Reshaping a minibinder for a DUF305 protein

A phenylalanine sits on a helix of a bacterial DUF305 domain-containing protein, offering a greasy ring amid polar and charged neighbours. This protein is our target, and the binder is a 73-residue miniprotein. Every structure and change in binding described here is computed, not measured.

Target sequence: MRRPGGYCRRFSWVLLAATAGVPGMAELAAAQLPPSVVRPGAPGAPTRTLSAEDLRAPVQALHSEADVLFMQNMILHHRQALVMSALVPDRTEREDIGYLARRIELSQDSEIAFMKRWLELRGEEAPDPDAEHAHHGAPPDHAAHAHRGHPAGHAEQTGPLMAGMLTNQQLDALADAEGPAFDRTFLELMIIHHEGALEMVSELLASPGAARDSDIFDLASHVYADQRMEIGRMRTMLQASP

Starting binder: MEEVEVIFNSDEEKVIKQIEEIIEKYMTEEEKKKLKKHLEKATGNEYKIQVLLMNIGSILNEKNIELKVIIEE

Predicted complex (target, then binder):
Amino acid sequence: MRRPGGYCRRFSWVLLAATAGVPGMAELAAAQLPPSVVRPGAPGAPTRTLSAEDLRAPVQALHSEADVLFMQNMILHHRQALVMSALVPDRTEREDIGYLARRIELSQDSEIAFMKRWLELRGEEAPDPDAEHAHHGAPPDHAAHAHRGHPAGHAEQTGPLMAGMLTNQQLDALADAEGPAFDRTFLELMIIHHEGALEMVSELLASPGAARDSDIFDLASHVYADQRMEIGRMRTMLQASP
Amino acid sequence: MEEVEVIFNSDEEKVIKQIEEIIEKYMTEEEKKKLKKHLEKATGNEYKIQVLLMNIGSILNEKNIELKVIIEE
């Protein structure tokens, strides 16, 4: 299978990010020096030191806070792809974009169901995927409460977004587009959205102790591979546009 | 810190062979079971193999071994 340049550039920095540093250790002169029990990190990530509280946790309860946050955030991230894909049937005459949107809907709807079940079985909260009208495609932002005085005519999206998420203005612009303008905008924004999912997987795997649960590792691996393959397909579709 | 290299290219069989050698040399019996299952699922999909390498690198780092992945075009 031939891979044009994007693969080499993007994965080169990720796969070659070997850390040479001696992080962590000198640090502890300013912070309290903990015991030398260490946890795994991502490739090239510095070893981090565990506290005594970490050592008390049962091994099977070591699905990390990063695992939970990844599942919660990925549900919301996937939900936006479903919102975007739902715009497609009324706005395009390209059958290949129609087929792409249906495939995205089926796969990501199934993955949302899996992630919700994973959270529920562990007593963790599964976020409401219908919160696209709330200004949050991102995690809750406690600082934003003090700043909610702007005009009702514009839903200003402030605060951090998960990687690749569309703002409300971008969603509105996509919803207002038709024909070839819709096709190009949809593909461009969905590529960026998918690249965000790849970044979220990379961040999960870089988190100390994350993805020890086989289910979350299997899901993360599946999401990464599918989103990567879909990005390649969408780029080909984008270049075929008149 | 001990260093291990993997050359990642389009020759999947060669990449898998390097992964199998790392698994056999450095991993516990429990880790081998998990990683061999993941490798079987990843076969035929270069992106799943990349994710597996990230995971292996994390495990090796826990053992004070640095995984270096060299991308060949």

That ring is target Phe217, initially touched by His38 on the binder's second helix and by Val51 and Asn55 on its third. Each variant makes replacements in the parent, the best binder so far.

1. Problem: Binder Tyr47, on helix 3, rests against target Tyr224, Ala225, Arg228 and Met229. What does p.Tyr47Gln do? Solution: Predicted affinity falls, and no reliable pose emerges. A neutral amide probably gives up the ring's packing without offering anything in return.

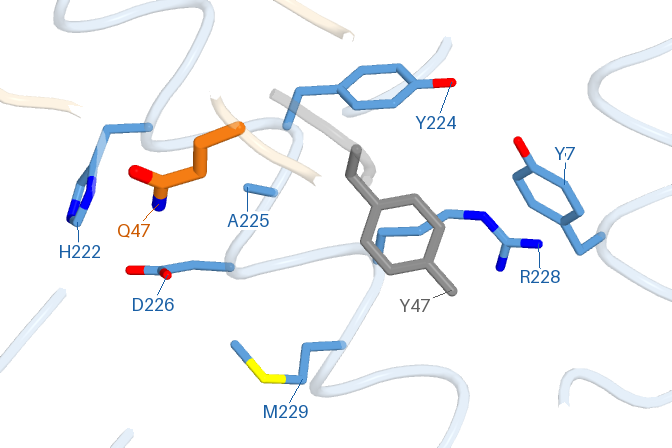
The p.Tyr47Gln site with target Tyr224, Ala225, Arg228 and Met229, showing the old side chain in gray, the new in orange and target residues in blue. The close-ups each come from a single predicted structure, whose polar contacts are dashed; a bond that most other predictions lack is treated as absent in the text.

2. Problem: On helix 2, binder Lys41 forms a salt bridge with target Asp218. How does p.Lys41Ile fare? Solution: It underperforms in silico. Its placement is uncertain, but isoleucine cannot pair with a carboxylate, so the missing bridge is the likely cost.

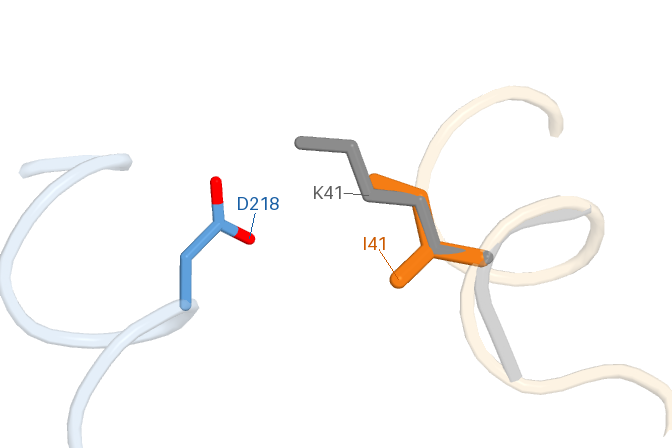
The p.Lys41Ile site with target Asp218.

3. Problem: Binder Ser58 (helix 3), Glu66 (strand 2) and Glu73 (the chain's end) make no steady target contact. What follows from p.Ser58Ala/p.Glu66Lys/p.Glu73Lys? Solution: Computed binding goes down, with no dependable pose. The parent's contacts do not explain why.

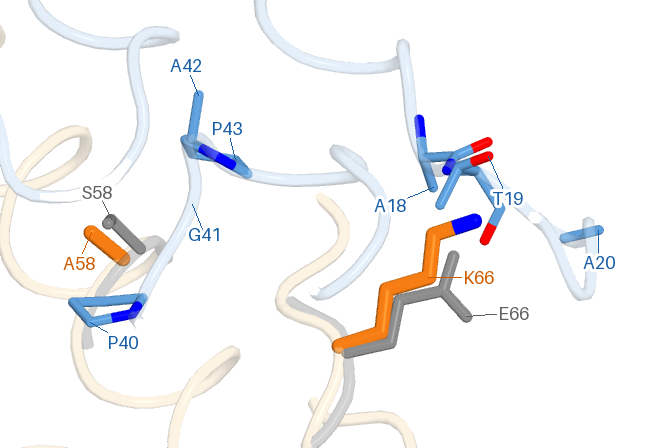
The p.Ser58Ala/p.Glu66Lys sites with target Ala18 to Ala20 and Pro40 to Pro43.

4. Problem: Along binder helix 3, Tyr47 covers the patch around target Tyr224, Gln50 grazes that tyrosine, and Glu62 just reaches target Arg212. What about p.Tyr47Phe/p.Gln50Tyr/p.Glu62Asp? Solution: The modelled interaction gets weaker, and the geometry is unresolved. The lost hydroxyl, the added bulk or the shorter acid could each be responsible.

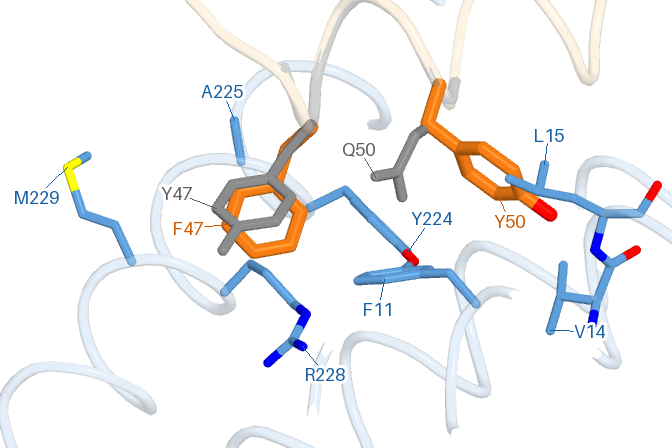
The p.Tyr47Phe/p.Gln50Tyr sites with target Phe11, Tyr224 and Arg228.

5. Problem: Binder Gln50 only brushes target Tyr224. What happens with p.Gln50Glu? Solution: Predicted affinity rises sharply, and this variant becomes the parent. Glu50 hydrogen-bonds to target Tyr224 and forms a salt bridge with target Arg228, so adding charge at nearly the same size probably turns a glancing contact into an anchor. The pose also shifts, and binder Ser58 and Glu62 now engage target Arg212.

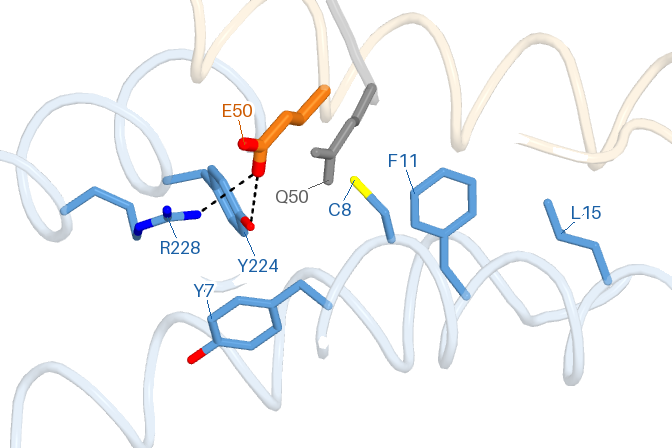
The p.Gln50Glu site with target Phe11, Tyr224 and Arg228.

6. Problem: On binder helix 2, Glu30 has no steady partner, while His38 touches target Phe217 and hydrogen-bonds to Asp218. Binder Met54, on helix 3, lies against target Leu205 and Tyr224. What does p.Glu30Ile/p.His38Thr/p.Met54Phe do? Solution: Predicted binding is far weaker, with no trustworthy pose. Threonine may be too short, or phenylalanine too rigid for methionine's niche, but the effects cannot be separated.

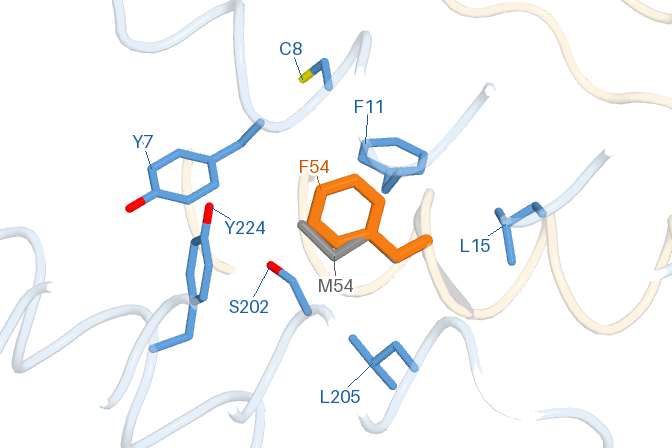
The p.Met54Phe site with target Ser202, Leu205 and Tyr224.

7. Problem: Binder Glu31, on helix 2, lacks a steady contact, and Tyr47 still covers the target's Tyr224 patch. Binder Glu62 pairs with target Arg212 and hydrogen-bonds to the Gly209 backbone. How does p.Glu31Phe/p.Tyr47Met/p.Glu62Arg fare? Solution: Computed binding goes down steeply. No clear pose results, though putting a positive charge opposite target Arg212 is a plausible contributor.

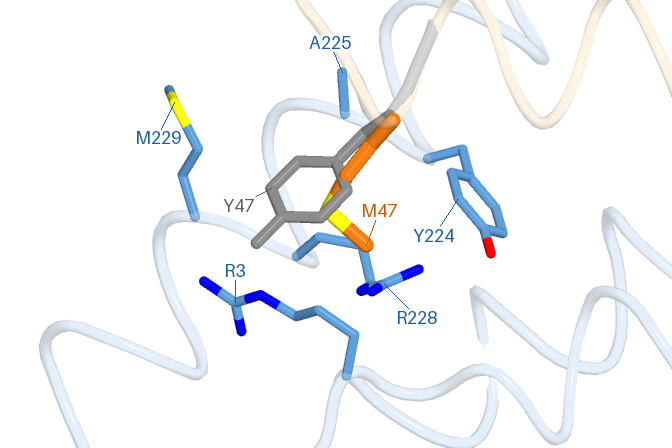
The p.Tyr47Met site with target Tyr224, Ala225, Arg228 and Met229.

8. Problem: Binder His38 contacts both Phe217 and Asp218 on the target. What comes of p.His38Arg? Solution: The modelled interaction gets much weaker, and the binder cannot be placed with confidence. Arginine could in principle pair with aspartate, but the compact histidine ring seems to fit better.

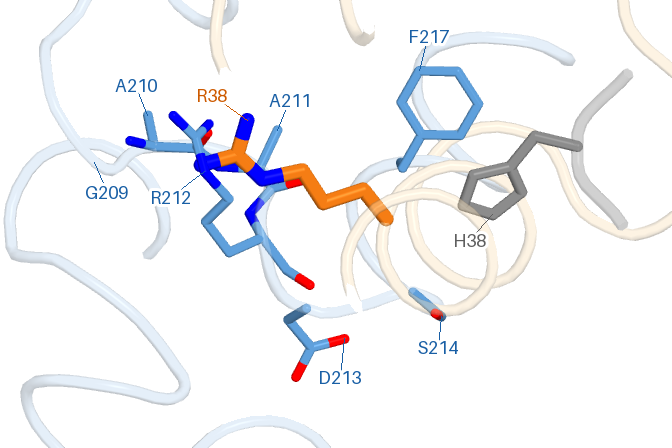
The p.His38Arg site with target Arg212, Asp213, Ser214 and Phe217.

9. Problem: Binder Val51 nestles among target Leu205, Phe217, Ser221 and Tyr224. Its neighbour Leu52 also touches target Phe217, and binder Glu62 holds target Gly209 and Arg212. What about p.Val51Lys/p.Leu52Ile/p.Glu62Asp? Solution: Predicted affinity falls a long way, leaving no settled pose. Burying a lysine is the likeliest penalty, although the other replacements may contribute.

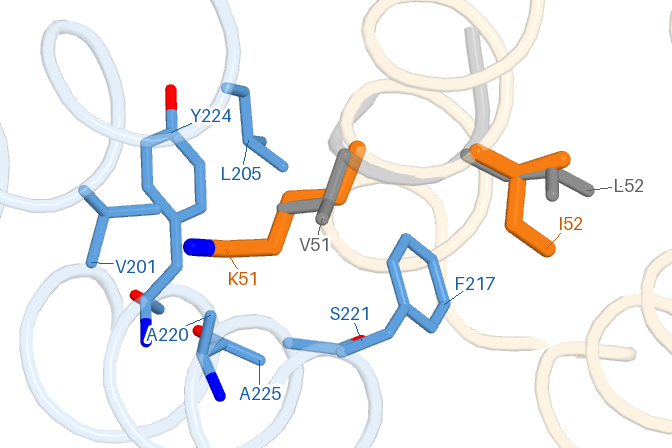
The p.Val51Lys/p.Leu52Ile sites with target Leu205, Phe217, Ser221 and Tyr224.

10. Problem: Binder Ser58 hydrogen-bonds to target Arg212. What does p.Ser58Gln change? Solution: The variant underperforms badly in silico, and its docking is uncertain. Glutamine can also form hydrogen bonds, but it may be too long for the space beside this target loop.

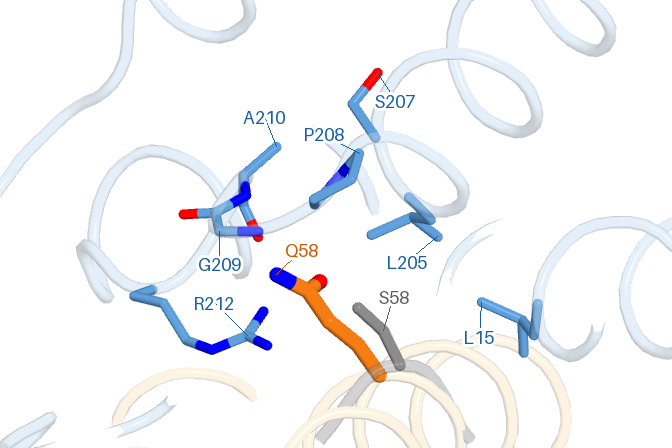
The p.Ser58Gln site with target Leu205, Gly209 and Arg212.

11. Problem: Binder Tyr47 leans on target Tyr224, Ala225, Arg228 and Met229, whereas binder Leu53 (helix 3) and Glu66 have no lasting target contact. How does p.Tyr47Ile/p.Leu53Phe/p.Glu66Arg do? Solution: Predicted binding is much weaker, without a reliable pose. Isoleucine may substitute poorly for the flat ring, or the other replacements may disturb the binder itself.

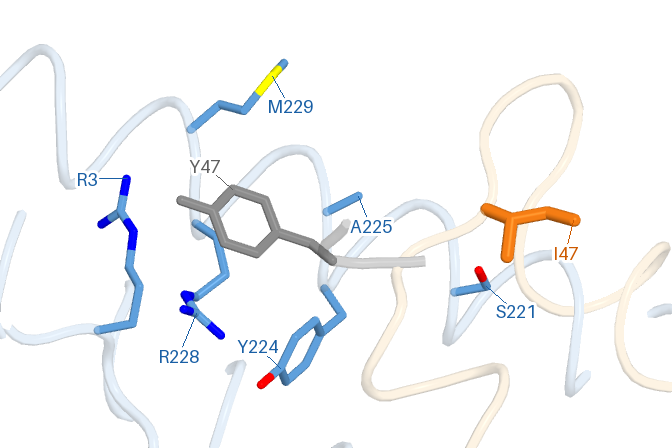
The p.Tyr47Ile site with target Tyr224, Ala225, Arg228 and Met229.

12. Problem: Binder Tyr47 and Lys48 both meet target Ala225, and binder Met54 meets target Leu205 and Tyr224. What follows from p.Tyr47Pro/p.Lys48Met/p.Met54Asn? Solution: Computed binding goes far down, and the arrangement is unclear. Proline may distort the helix and asparagine may forfeit hydrophobic packing, but neither is tested alone.

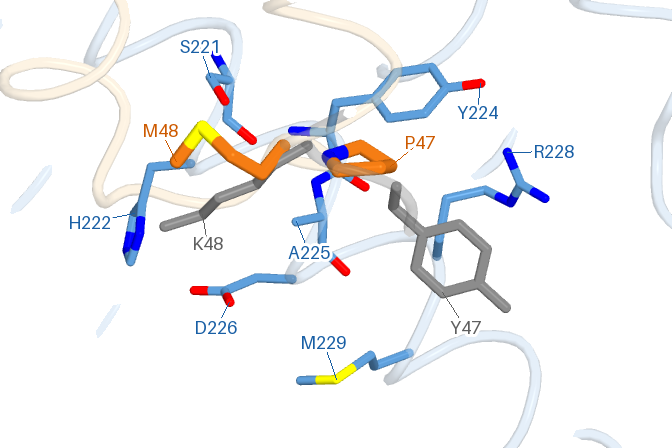
The p.Tyr47Pro/p.Lys48Met sites with target Tyr224, Ala225 and Arg228.

13. Problem: Binder Tyr47 lies on the target patch that includes Arg228, while binder Val51 and Asn55 both touch target Phe217. What happens with p.Tyr47Asp/p.Val51Ala/p.Asn55Leu? Solution: The modelled interaction gets much stronger, and all three replacements pass into the new parent. Asp47 forms a salt bridge with target Arg228, Ala51 touches target Phe217 and Ser221, and Leu55 spans target Ala211, Arg212 and Phe217. The pose shifts, and binder Lys34 gains a hydrogen bond to the target's Arg212 backbone. Charge pairing and redistributed hydrophobic bulk probably cooperate, but no replacement can take sole credit.

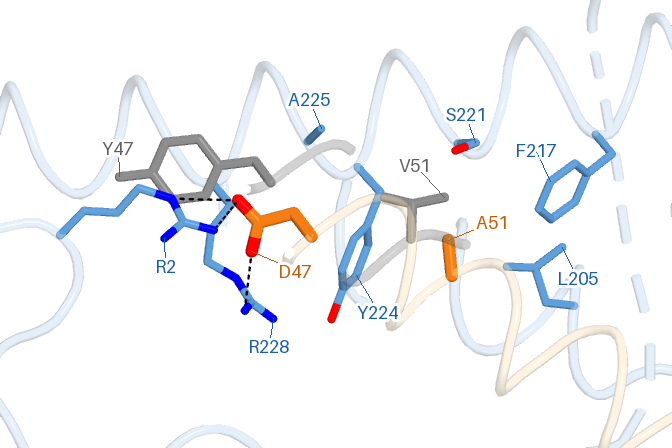
The p.Tyr47Asp/p.Val51Ala sites with target Phe217, Ser221, Ala225 and Arg228.

14. Problem: Binder His38 now rests against target Ser214 and Phe217. What does p.His38Arg do in this setting? Solution: Predicted affinity falls, so the parent stays. Arg38 keeps touching target Phe217 and hydrogen-bonds to the backbone of target Ala211, Arg212 and Asp213. The binder shifts and gains contacts with target Arg3, Arg10 and Ala206. However, its Lys34 and Ser58 lose their hydrogen bonds to target Arg212, and its Ala51 leaves target Phe217. Those losses apparently outweigh the gains.

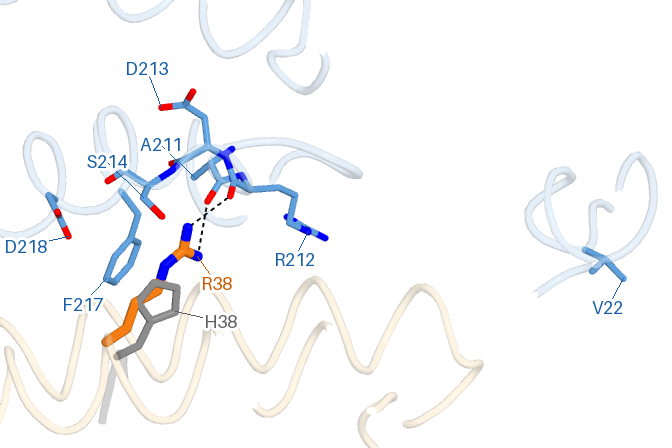
The p.His38Arg site with target Ala211, Arg212, Asp213, Ser214 and Phe217.

15. Problem: Binder Ala51 sits against target Phe217 and Ser221. How does p.Ala51Arg fare? Solution: It underperforms heavily in silico, with no convincing pose. As the earlier lysine variant also suggests, this snug position probably cannot house a long, charged side chain.

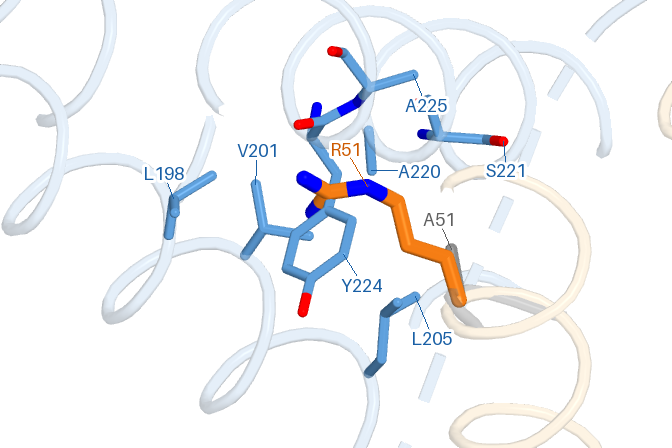
The p.Ala51Arg site with target Leu205, Ser221 and Tyr224.

The best design is variant 13, which carries p.Tyr47Asp/p.Gln50Glu/p.Val51Ala/p.Asn55Leu relative to the start and has far stronger predicted binding, with a confidently modelled interface.

Final binder: MEEVEVIFNSDEEKVIKQIEEIIEKYMTEEEKKKLKKHLEKATGNEDKIEALLMLIGSILNEKNIELKVIIEE

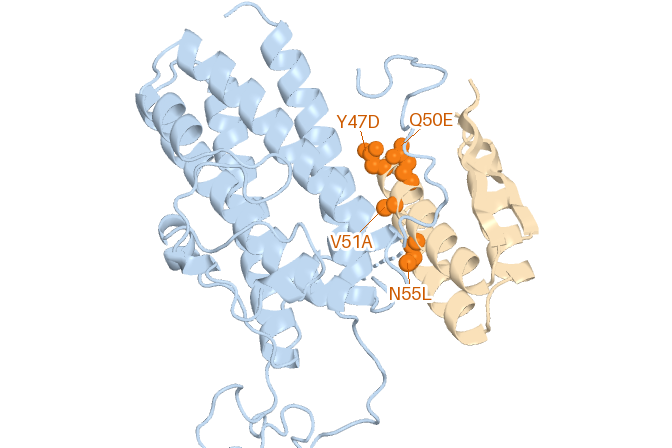
The final complex, with the target in pale blue, the binder in pale orange and side chains that differ from the start as orange spheres.

Against this target, the predictions favor a binder helix with a hydrophobic middle and acidic ends. At one end, binder Asp47 and Glu50 pair with target Arg228, though only the benefit of Glu50 is shown in isolation. At the other, binder Glu62 and a small, polar Ser58 hold target Arg212. Between them, a small Ala51 and the aliphatic Leu52 and Leu55 surround target Phe217, while a flexible Met54 covers target Leu205 and Tyr224. From binder helix 2, a compact His38 touches target Phe217, Lys41 pairs with target Asp218, and Lys34 reaches the target's Arg212 backbone.

The predictions argue against long, charged side chains at binder position 51, arginine at 38, glutamine at 47 or 58, and isoleucine at 41. They also favor judging the interface as a whole, since new hydrogen bonds in one place can come at the price of useful contacts elsewhere.